Side-chain substitutions in a minibinder against a SET domain-containing protein

The target is a SET domain-containing protein from Osteoglossocephalai, possibly a single domain of it.

Target sequence: MRPPRAKIKPKDEAVKFSSLGQDKDGFEVKFINSVKGRGVFSRCNYNKGDFLLEYRGDVVTKKEYENRTRLYHDALKVFLFEFRYNGQQLCIDAAREDGSLGRLVNDDHVSPNSKMRTIAVNGKPHLCLFAIKDIKPGEEITYNYGDSDWPWRVK

Starting binder sequence: GLAELEEQFRNYKRGYREESAKYKERLRENPDDRELQREFLFLKARFIREKGWLKREIAKERARLQ

The two are predicted to dock like this:
Amino acid sequence: MRPPRAKIKPKDEAVKFSSLGQDKDGFEVKFINSVKGRGVFSRCNYNKGDFLLEYRGDVVTKKEYENRTRLYHDALKVFLFEFRYNGQQLCIDAAREDGSLGRLVNDDHVSPNSKMRTIAVNGKPHLCLFAIKDIKPGEEITYNYGDSDWPWRVK
Amino acid sequence: GLAELEEQFRNYKRGYREESAKYKERLRENPDDRELQREFLFLKARFIREKGWLKREIAKERARLQ
Repeated sequence: MRPPRAKIKPKDEAVKFSSLGQDKDGFEVKFINSVKGRGVFSRCNYNKGDFLLEYRGDVVTKKEYENRTRLYHDALKVFLFEFRYNGQQLCIDAAREDGSLGRLVNDDHVSPNSKMRTIAVNGKPHLCLFAIKDIKPGEEITYNYGDSDWPWRVK
Repeated sequence: GLAELEEQFRNYKRGYREESAKYKERLRENPDDRELQREFLFLKARFIREKGWLKREIAKERARLQ
């Protein structure tokens, strides 16, 4: 017997999809133009606070980050999102094309509609985008890349 | 198709060159503008990601047609 449907809290939904390593339905990738490349667009209404997408990639330590970035073009470091988890400085490296949508979400430092938050999934950190305002179908999902603490920002 | 991917790649490279030139000119005039520096870095990052993706898609399509 299936359990009754329950209203899923945003954090619980983020844990579910992050555990599965899958993106939920309700988004589409479009090629925006020859300057911006691809972007991620909503196909649904989302309310402020809703879970959107995981920023999926390899969780790495500072040492591992240093090893990897010796091989990366400096601009690609923009896609390495730094965060703190249990007092430890970590990074998610989403440079690899893995089919996930979060890594395709574009920057908007003026008026983003989502924000990156750290969630714990089975004791391990994941980064997930949550809506910070209502989002209508057809709107592009964006966040402020400058929310990361990395050195491409002014030190 | 291959022809469409190749056109997309050419258009993307041209668009990037045009936007990059605008940023370089603005930064020449305002070299300490941190917001402009950040915006230009993000433009470069997107270009590298999308160029790499398009090159791989073109290579896949060429191999498929052989």

All complexes described here are models, and every binding outcome is predicted from them rather than measured.

Round 1 makes E39K and R49K in the binder's second helix. E39 hydrogen bonds to target H109, while R49 lies against target F79 and L104 and bonds to the backbone of R103, close to the like charge of target R38. Predicted binding is greatly reduced, so the starting design remains the reference, the best design so far. The variant cannot be placed reliably on the target. Lysine may be a poor replacement for arginine's hydrogen bonding, but the charge reversal at 39 could also be responsible.

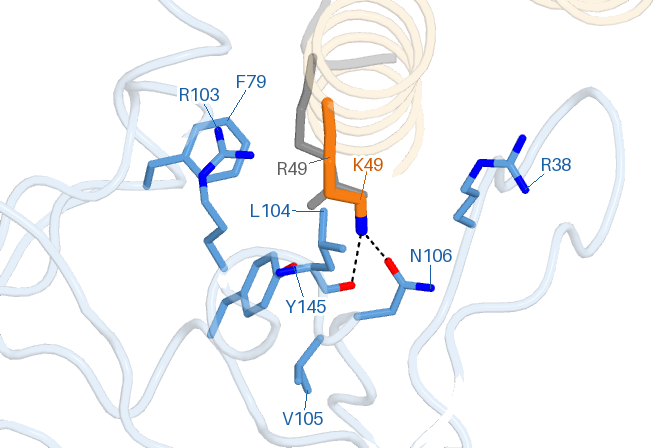
R49K near target R38, F79, R103 and L104, with the old side chain gray, the new one orange and target residues blue. Throughout, dashed lines are the polar contacts of just the one model drawn; some don't hold up in repeat predictions, and the text doesn't count them.

Round 2 pairs R49W with E50Y. Binder R49 reaches the target backbone at R103, and its neighbor E50 rests on target G37 and R38, forming a salt bridge and a backbone hydrogen bond with the latter. The pair comes out far behind in the prediction. No dependable binding geometry emerges, plausibly because large rings cannot reproduce these polar interactions.

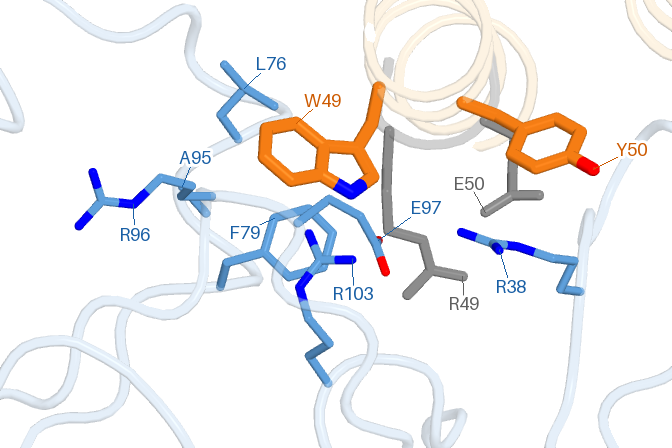
R49W and E50Y with target R38, F79, E97 and R103.

Round 3 tries L43F and K44T, where the binder only grazes target V35 and A75, respectively. Predicted affinity decreases. Both new side chains sit more firmly against those partners, and binder R46 gains a hydrogen bond to target N106, while binder A45 loses target V78. These mostly added contacts do not explain the decline.

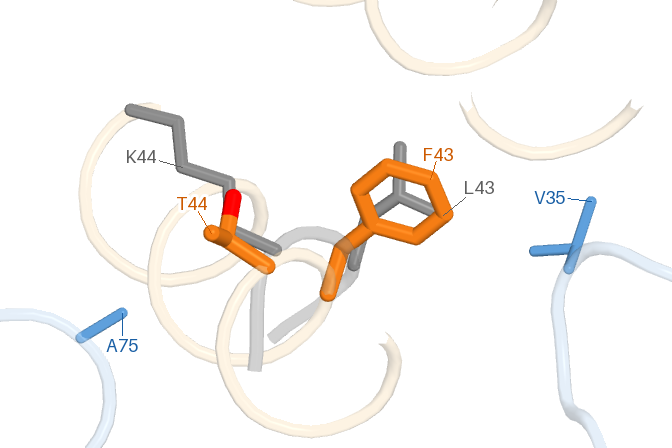
L43F and K44T beside target V35 and A75.

Round 4 introduces L41M and F42V. Binder L41 touches target A75, V78 and W152, and F42 touches target V78, D107 and Y145. Predicted binding is improved, and the variant becomes the reference. M41 keeps A75 and V78, V42 keeps D107 and Y145, and binder K44 and W53 now meet target A75 and F31, respectively. Removing the ring at 42 may let the helix settle closer, although the two substitutions are not separated here.

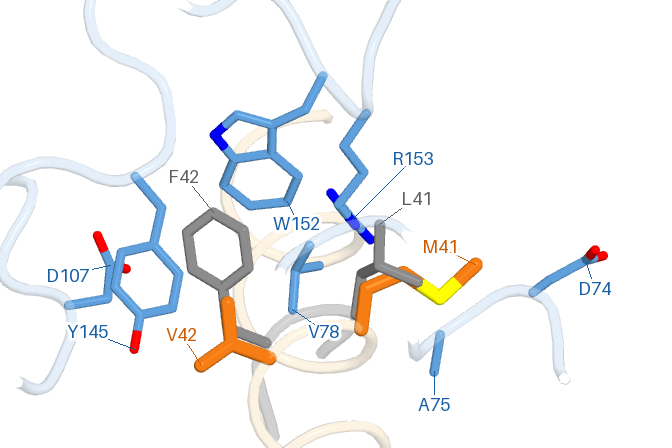
L41M and F42V among target A75, V78, D107, Y145 and W152.

Round 5 combines A45K with R46Y. Binder A45 sits against target A75, V78 and F79, while R46 lies along target K36 and bonds to its backbone. This design comes out ahead in the prediction, and both substitutions are carried forward. K45 reaches target V78 and Y145. Y46 retains K36, adds target N106 and hydrogen bonds to the backbone of D107. A neutral ring with a polar tip probably suits the surroundings of a target lysine better than another positive charge does.

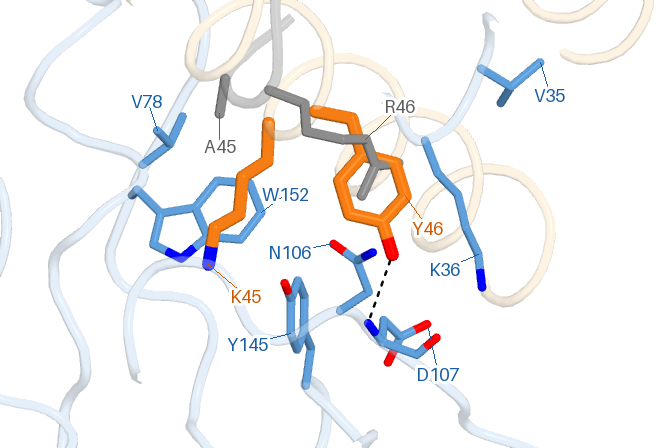
A45K and R46Y with target K36, V78, N106, D107 and Y145.

Round 6 tests V42L and E50F. In the reference, V42 contacts target D107 and W150, and E50 holds its salt bridge and backbone bond to target R38. Predicted affinity decreases sharply. The modeled complex is too uncertain for new contacts to be read. Losing the carboxylate opposite target R38 is a likely cost, and leucine may also crowd position 42.

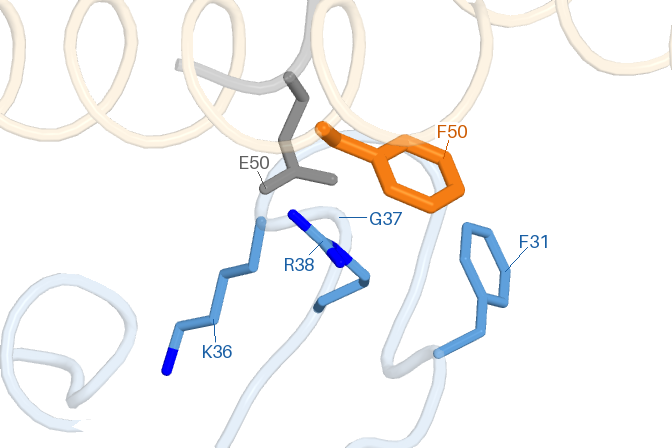
E50F beside target F31, K36, G37 and R38.

Round 7 restores two starting residues through M41L and K45A. Binder M41 now lies against target W150, W152 and R153, and K45 against target V78 and Y145. Predicted binding is essentially unchanged, and the reference keeps M41 and K45. Leucine and alanine recover their original contacts around target A75 and V78, and binder I48 shifts to target H73 and L76. Unless the reversions offset each other, this suggests that F42V and R46Y supply most of the earlier gains.

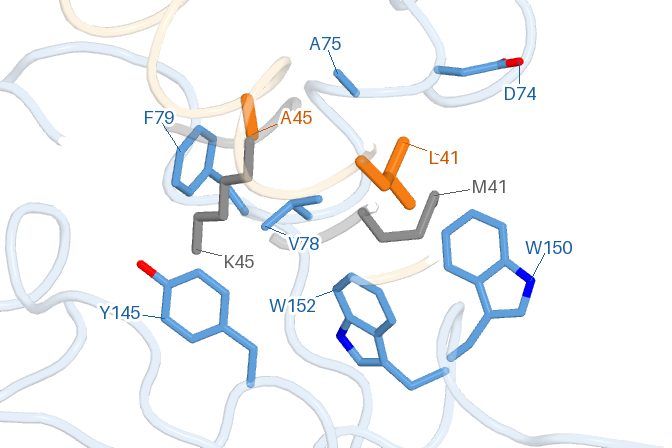
M41L and K45A among target A75, V78, F79, Y145 and W152.

Round 8 makes K44W and R56E. Binder K44 has no consistent partner in the reference, whereas R56 forms a salt bridge with target E97. The prediction comes out about level, so neither is kept. W44 just brushes target V78, E56 puts a negative charge beside E97, and contacts with target W150 fall away. That the reversal is tolerated suggests this salt bridge contributes little, though the tryptophan could be compensating.

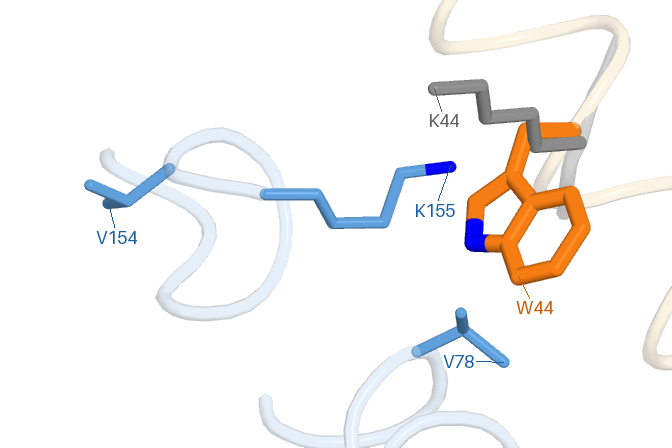
K44W with target V78, V154 and K155.

Round 9 places glutamine at two sites, V42Q and W53Q. Binder V42 rests on target D107 and W150, and W53 on target R38. Predicted binding is much reduced, and the model finds no trustworthy arrangement of the two chains. Both sites may depend on nonpolar surface that a flexible amide supplies poorly.

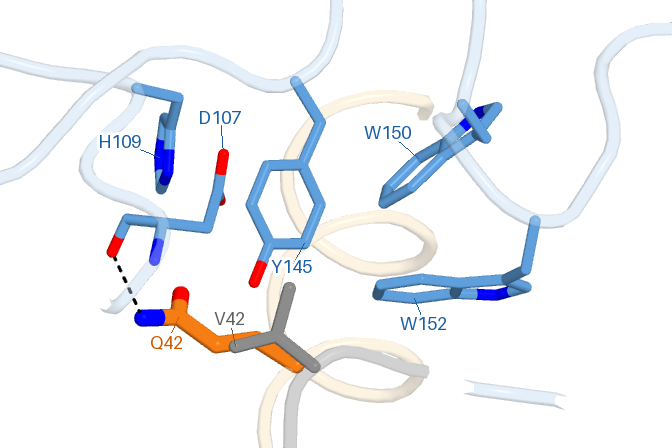
V42Q near target D107, Y145, W150 and W152.

Round 10 brings in M41F and Y46K. Binder M41 touches target W150, W152 and R153, while Y46 contacts target K36 and N106 and bonds to the D107 backbone. The variant falls far behind in the prediction. F41 finds target V78, Y145, P151 and W152, but K46 retains only K36, and binder R49 loses a hydrogen bond to that residue's backbone. Trading tyrosine's interactions for a positive charge beside a lysine is a likely cause, with bulk at 41 another possibility.

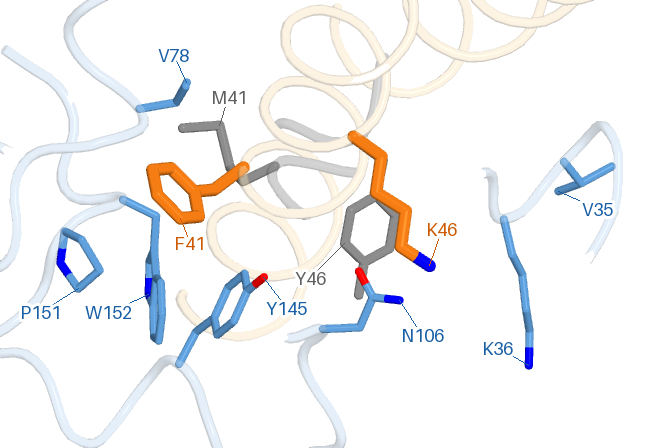
M41F and Y46K with target K36, V78, N106, Y145 and W152.

Round 11 changes both helices, with G15A in the first and R38Y in the second. Binder G15 has no stable contact. Binder R38 forms a salt bridge with target D107, hydrogen bonds to H109 and N144, and touches W150. Predicted affinity increases, making this the new reference. A15 meets target S34, while Y38 hydrogen bonds to target D107, N144 and the G146 backbone and lies against H109. The ring appears to fit this polar site well enough to replace a salt bridge, and alanine may also help by stabilizing its helix.

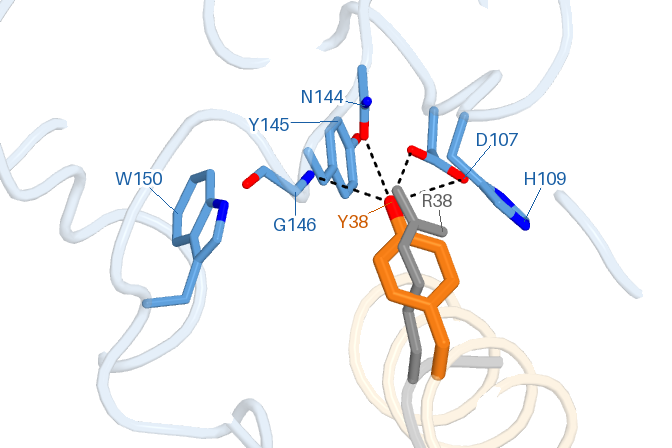
Binder R38Y among target D107, H109, N144 and G146.

Round 12 tries E19I and R56K. Binder E19 is in marginal contact with target V35, and R56 rests on and pairs with target E97, near target R103. Predicted binding is reduced. I19 remains marginal, and K56 keeps the salt bridge but loses the close packing. Since glutamate at 56 is tolerated in round 8, a poorly buried isoleucine may be the larger problem, but the contacts do not settle it.

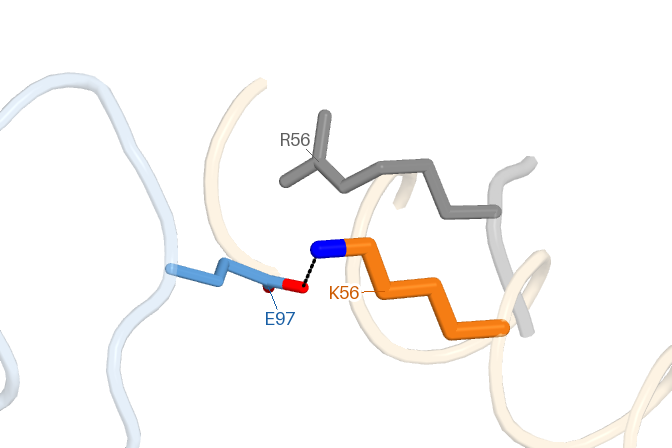
R56K opposite target E97.

Round 13 shrinks two neighbors through F40L and M41A. Binder F40 makes no lasting contact, and M41 touches target W152 and R153. The pair comes out ahead in the prediction and joins the reference. L40 also stays off the target, and A41 keeps only W152. No new contact accounts for the gain, though a small, helix-favoring residue may fit more easily beside the tryptophan.

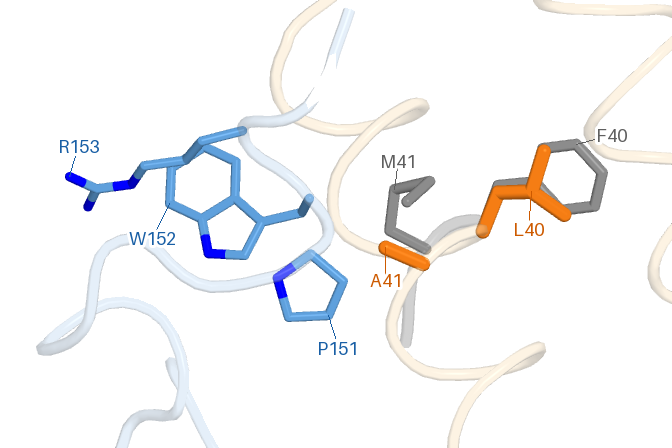
F40L and M41A near target P151, W152 and R153.

Round 14 tests A15Q and E35F. Binder A15 sits on target S34, and E35 lies against and hydrogen bonds to target H109. Predicted affinity decreases. Each new residue keeps the same partner, but F35 cannot make the hydrogen bond. That loss is a plausible reason, and glutamine may also be too large for the approach to S34.

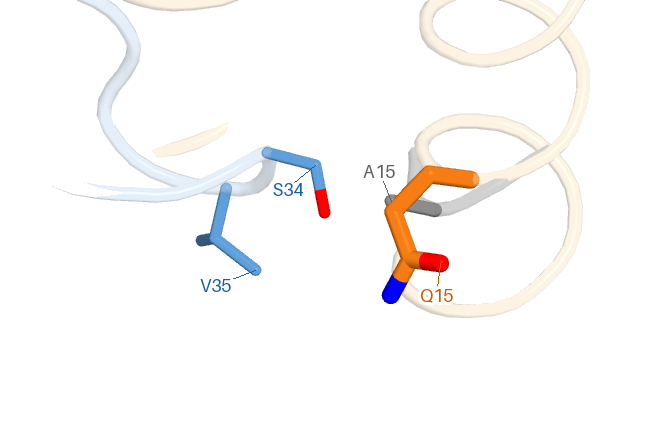
A15Q beside target S34 and V35.

Round 15 combines Q37M with Y46F. Binder Q37 has no regular partner, while Y46 touches target K36, N106 and Y145 and bonds to the D107 backbone. Predicted binding is strongly reduced. M37 is likewise off the interface, and F46 keeps K36 and N106 but loses Y145 and the hydrogen bond. This points to the tyrosine hydroxyl as important, although an indirect effect of Q37M cannot be excluded.

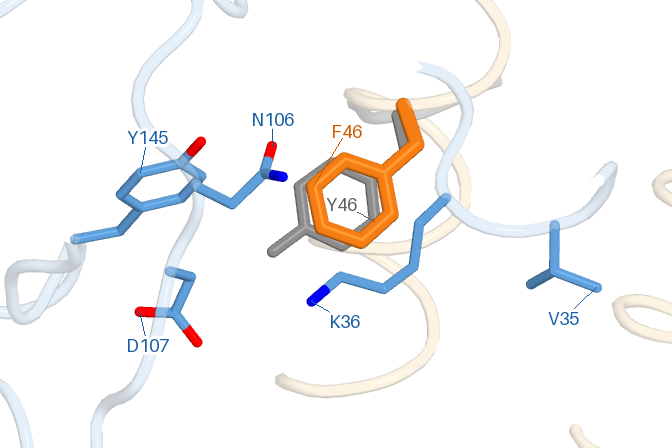
Y46F with target K36, N106, D107 and Y145.

Round 16 makes Y46G and R49E. Binder Y46 spans target K36 and the D107 backbone, and R49 by now hydrogen bonds to target N106 and the backbones of target K36, R38 and L104, while leaning on F79. Predicted affinity decreases steeply, with no credible placement of the binder. Glycine removes the ring and tends to loosen a helix, and glutamate cannot donate arginine's hydrogen bonds, so both probably contribute.

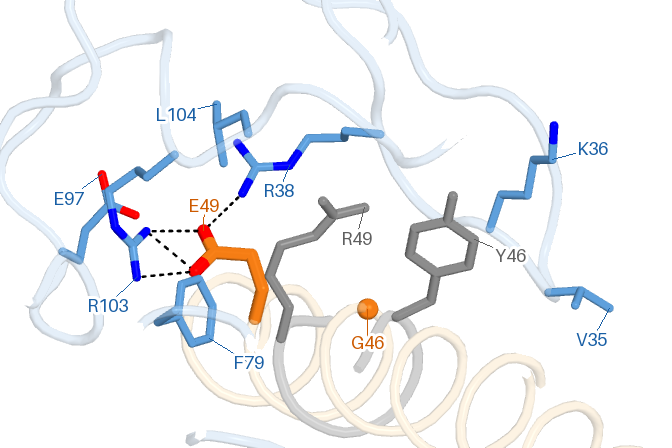
Y46G and R49E near target K36, R38, F79 and L104.

Round 17 returns two tyrosines to arginine, Y38R and Y46R. Binder Y38 bonds to target D107, N144 and the backbones of Y145 and G146, and binder Y46 to the D107 backbone. The design lands far behind in the prediction. Binder R38 regains its salt bridge and bonds to target H109 and N144 but makes no backbone bonds. R46 touches only target K36, to whose backbone binder R49 no longer bonds. Charge pairing seems unable to make up for the tyrosines' packing and backbone interactions.

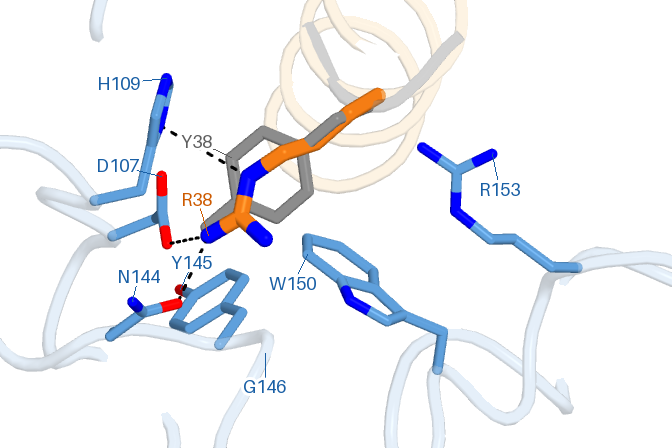
Binder Y38R among target D107, H109, N144, Y145 and G146.

Round 18 alters the first helix with Q8M and Y12T. Binder Q8 only skims target F31, while Y12 covers target S34, V35 and G37 and bonds to the V35 backbone. Predicted binding is improved, and both substitutions are kept. M8 packs against F31, T12 hardly reaches S34, and binder A15 and E19 gain contact with target V35. Methionine probably suits the phenyl ring better than glutamine does, and less bulk at 12 may let the helix draw nearer to the loop.

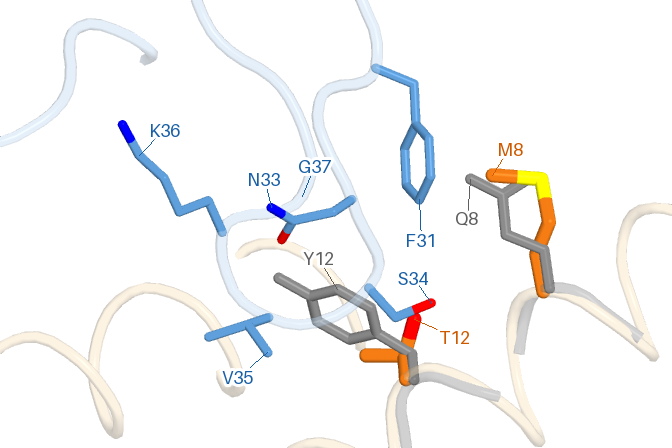
Q8M and Y12T with target F31, S34, V35 and G37.

Round 19 pairs E39D with V42S. Binder E39 lightly touches target H109, and V42 rests on target D107. Predicted affinity decreases. D39 gains a hydrogen bond to H109, but S42 makes only glancing contact with target D107 and Y145, and binder Y38 loses its bonds to the Y145 and G146 backbones. Serine may underfill the site, or the shorter acid may shift the helix, and either could unsettle Y38.

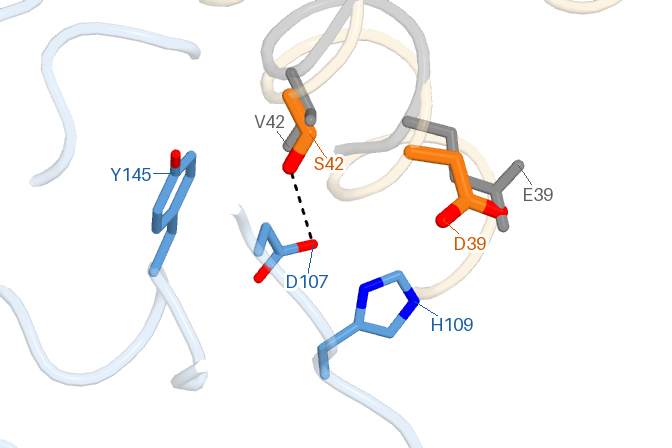
E39D and V42S beside target D107, H109 and Y145.

The best design overall is the reference from round 18, which comes out far ahead of the start in the prediction and has a confidently modeled interface. It carries Q8M, Y12T, G15A, R38Y, F40L, L41A, F42V, A45K and R46Y.

Final binder sequence: GLAELEEMFRNTKRAYREESAKYKERLRENPDDRELQYELAVLKKYFIREKGWLKREIAKERARLQ

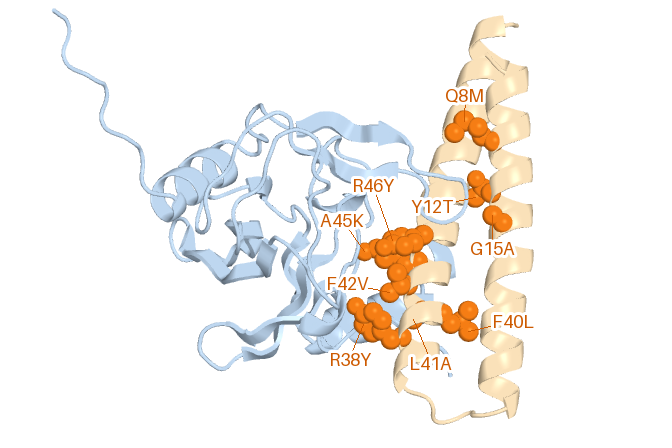
The whole final complex, with the target pale blue, the binder pale orange and side chains that differ from the start as orange spheres.

Against this target, the predictions favor a second helix whose side chains hydrogen bond to the target's backbone, largely in its loops. Tyrosine is preferred at binder position 38, facing target D107, N144 and G146, and at 46, where the ring lies along target K36 and the hydroxyl reaches the D107 backbone. Binder R49 bonds to the backbones of target K36, R38 and L104, and binder E50 pairs with target R38. Every variant that replaces Y46, R49 or E50 falls far behind, although substitutions always come in pairs, so individual contributions are inferred.

Around that center, the predictions favor compact side chains where the chains come close, with valine at binder position 42 and alanine at 15 and 41. They also favor methionine at 8 against target F31 together with a small residue at 12, glutamate at 35 for target H109, and tryptophan at 53 over target R38. Binder positions 45 and 56 appear more permissive. The changes to avoid are a positive charge or a missing hydroxyl at 46, aromatic rings in place of the charged residues at 49 and 50, lysine or glutamate at 49, and a larger or more polar residue than valine at 42.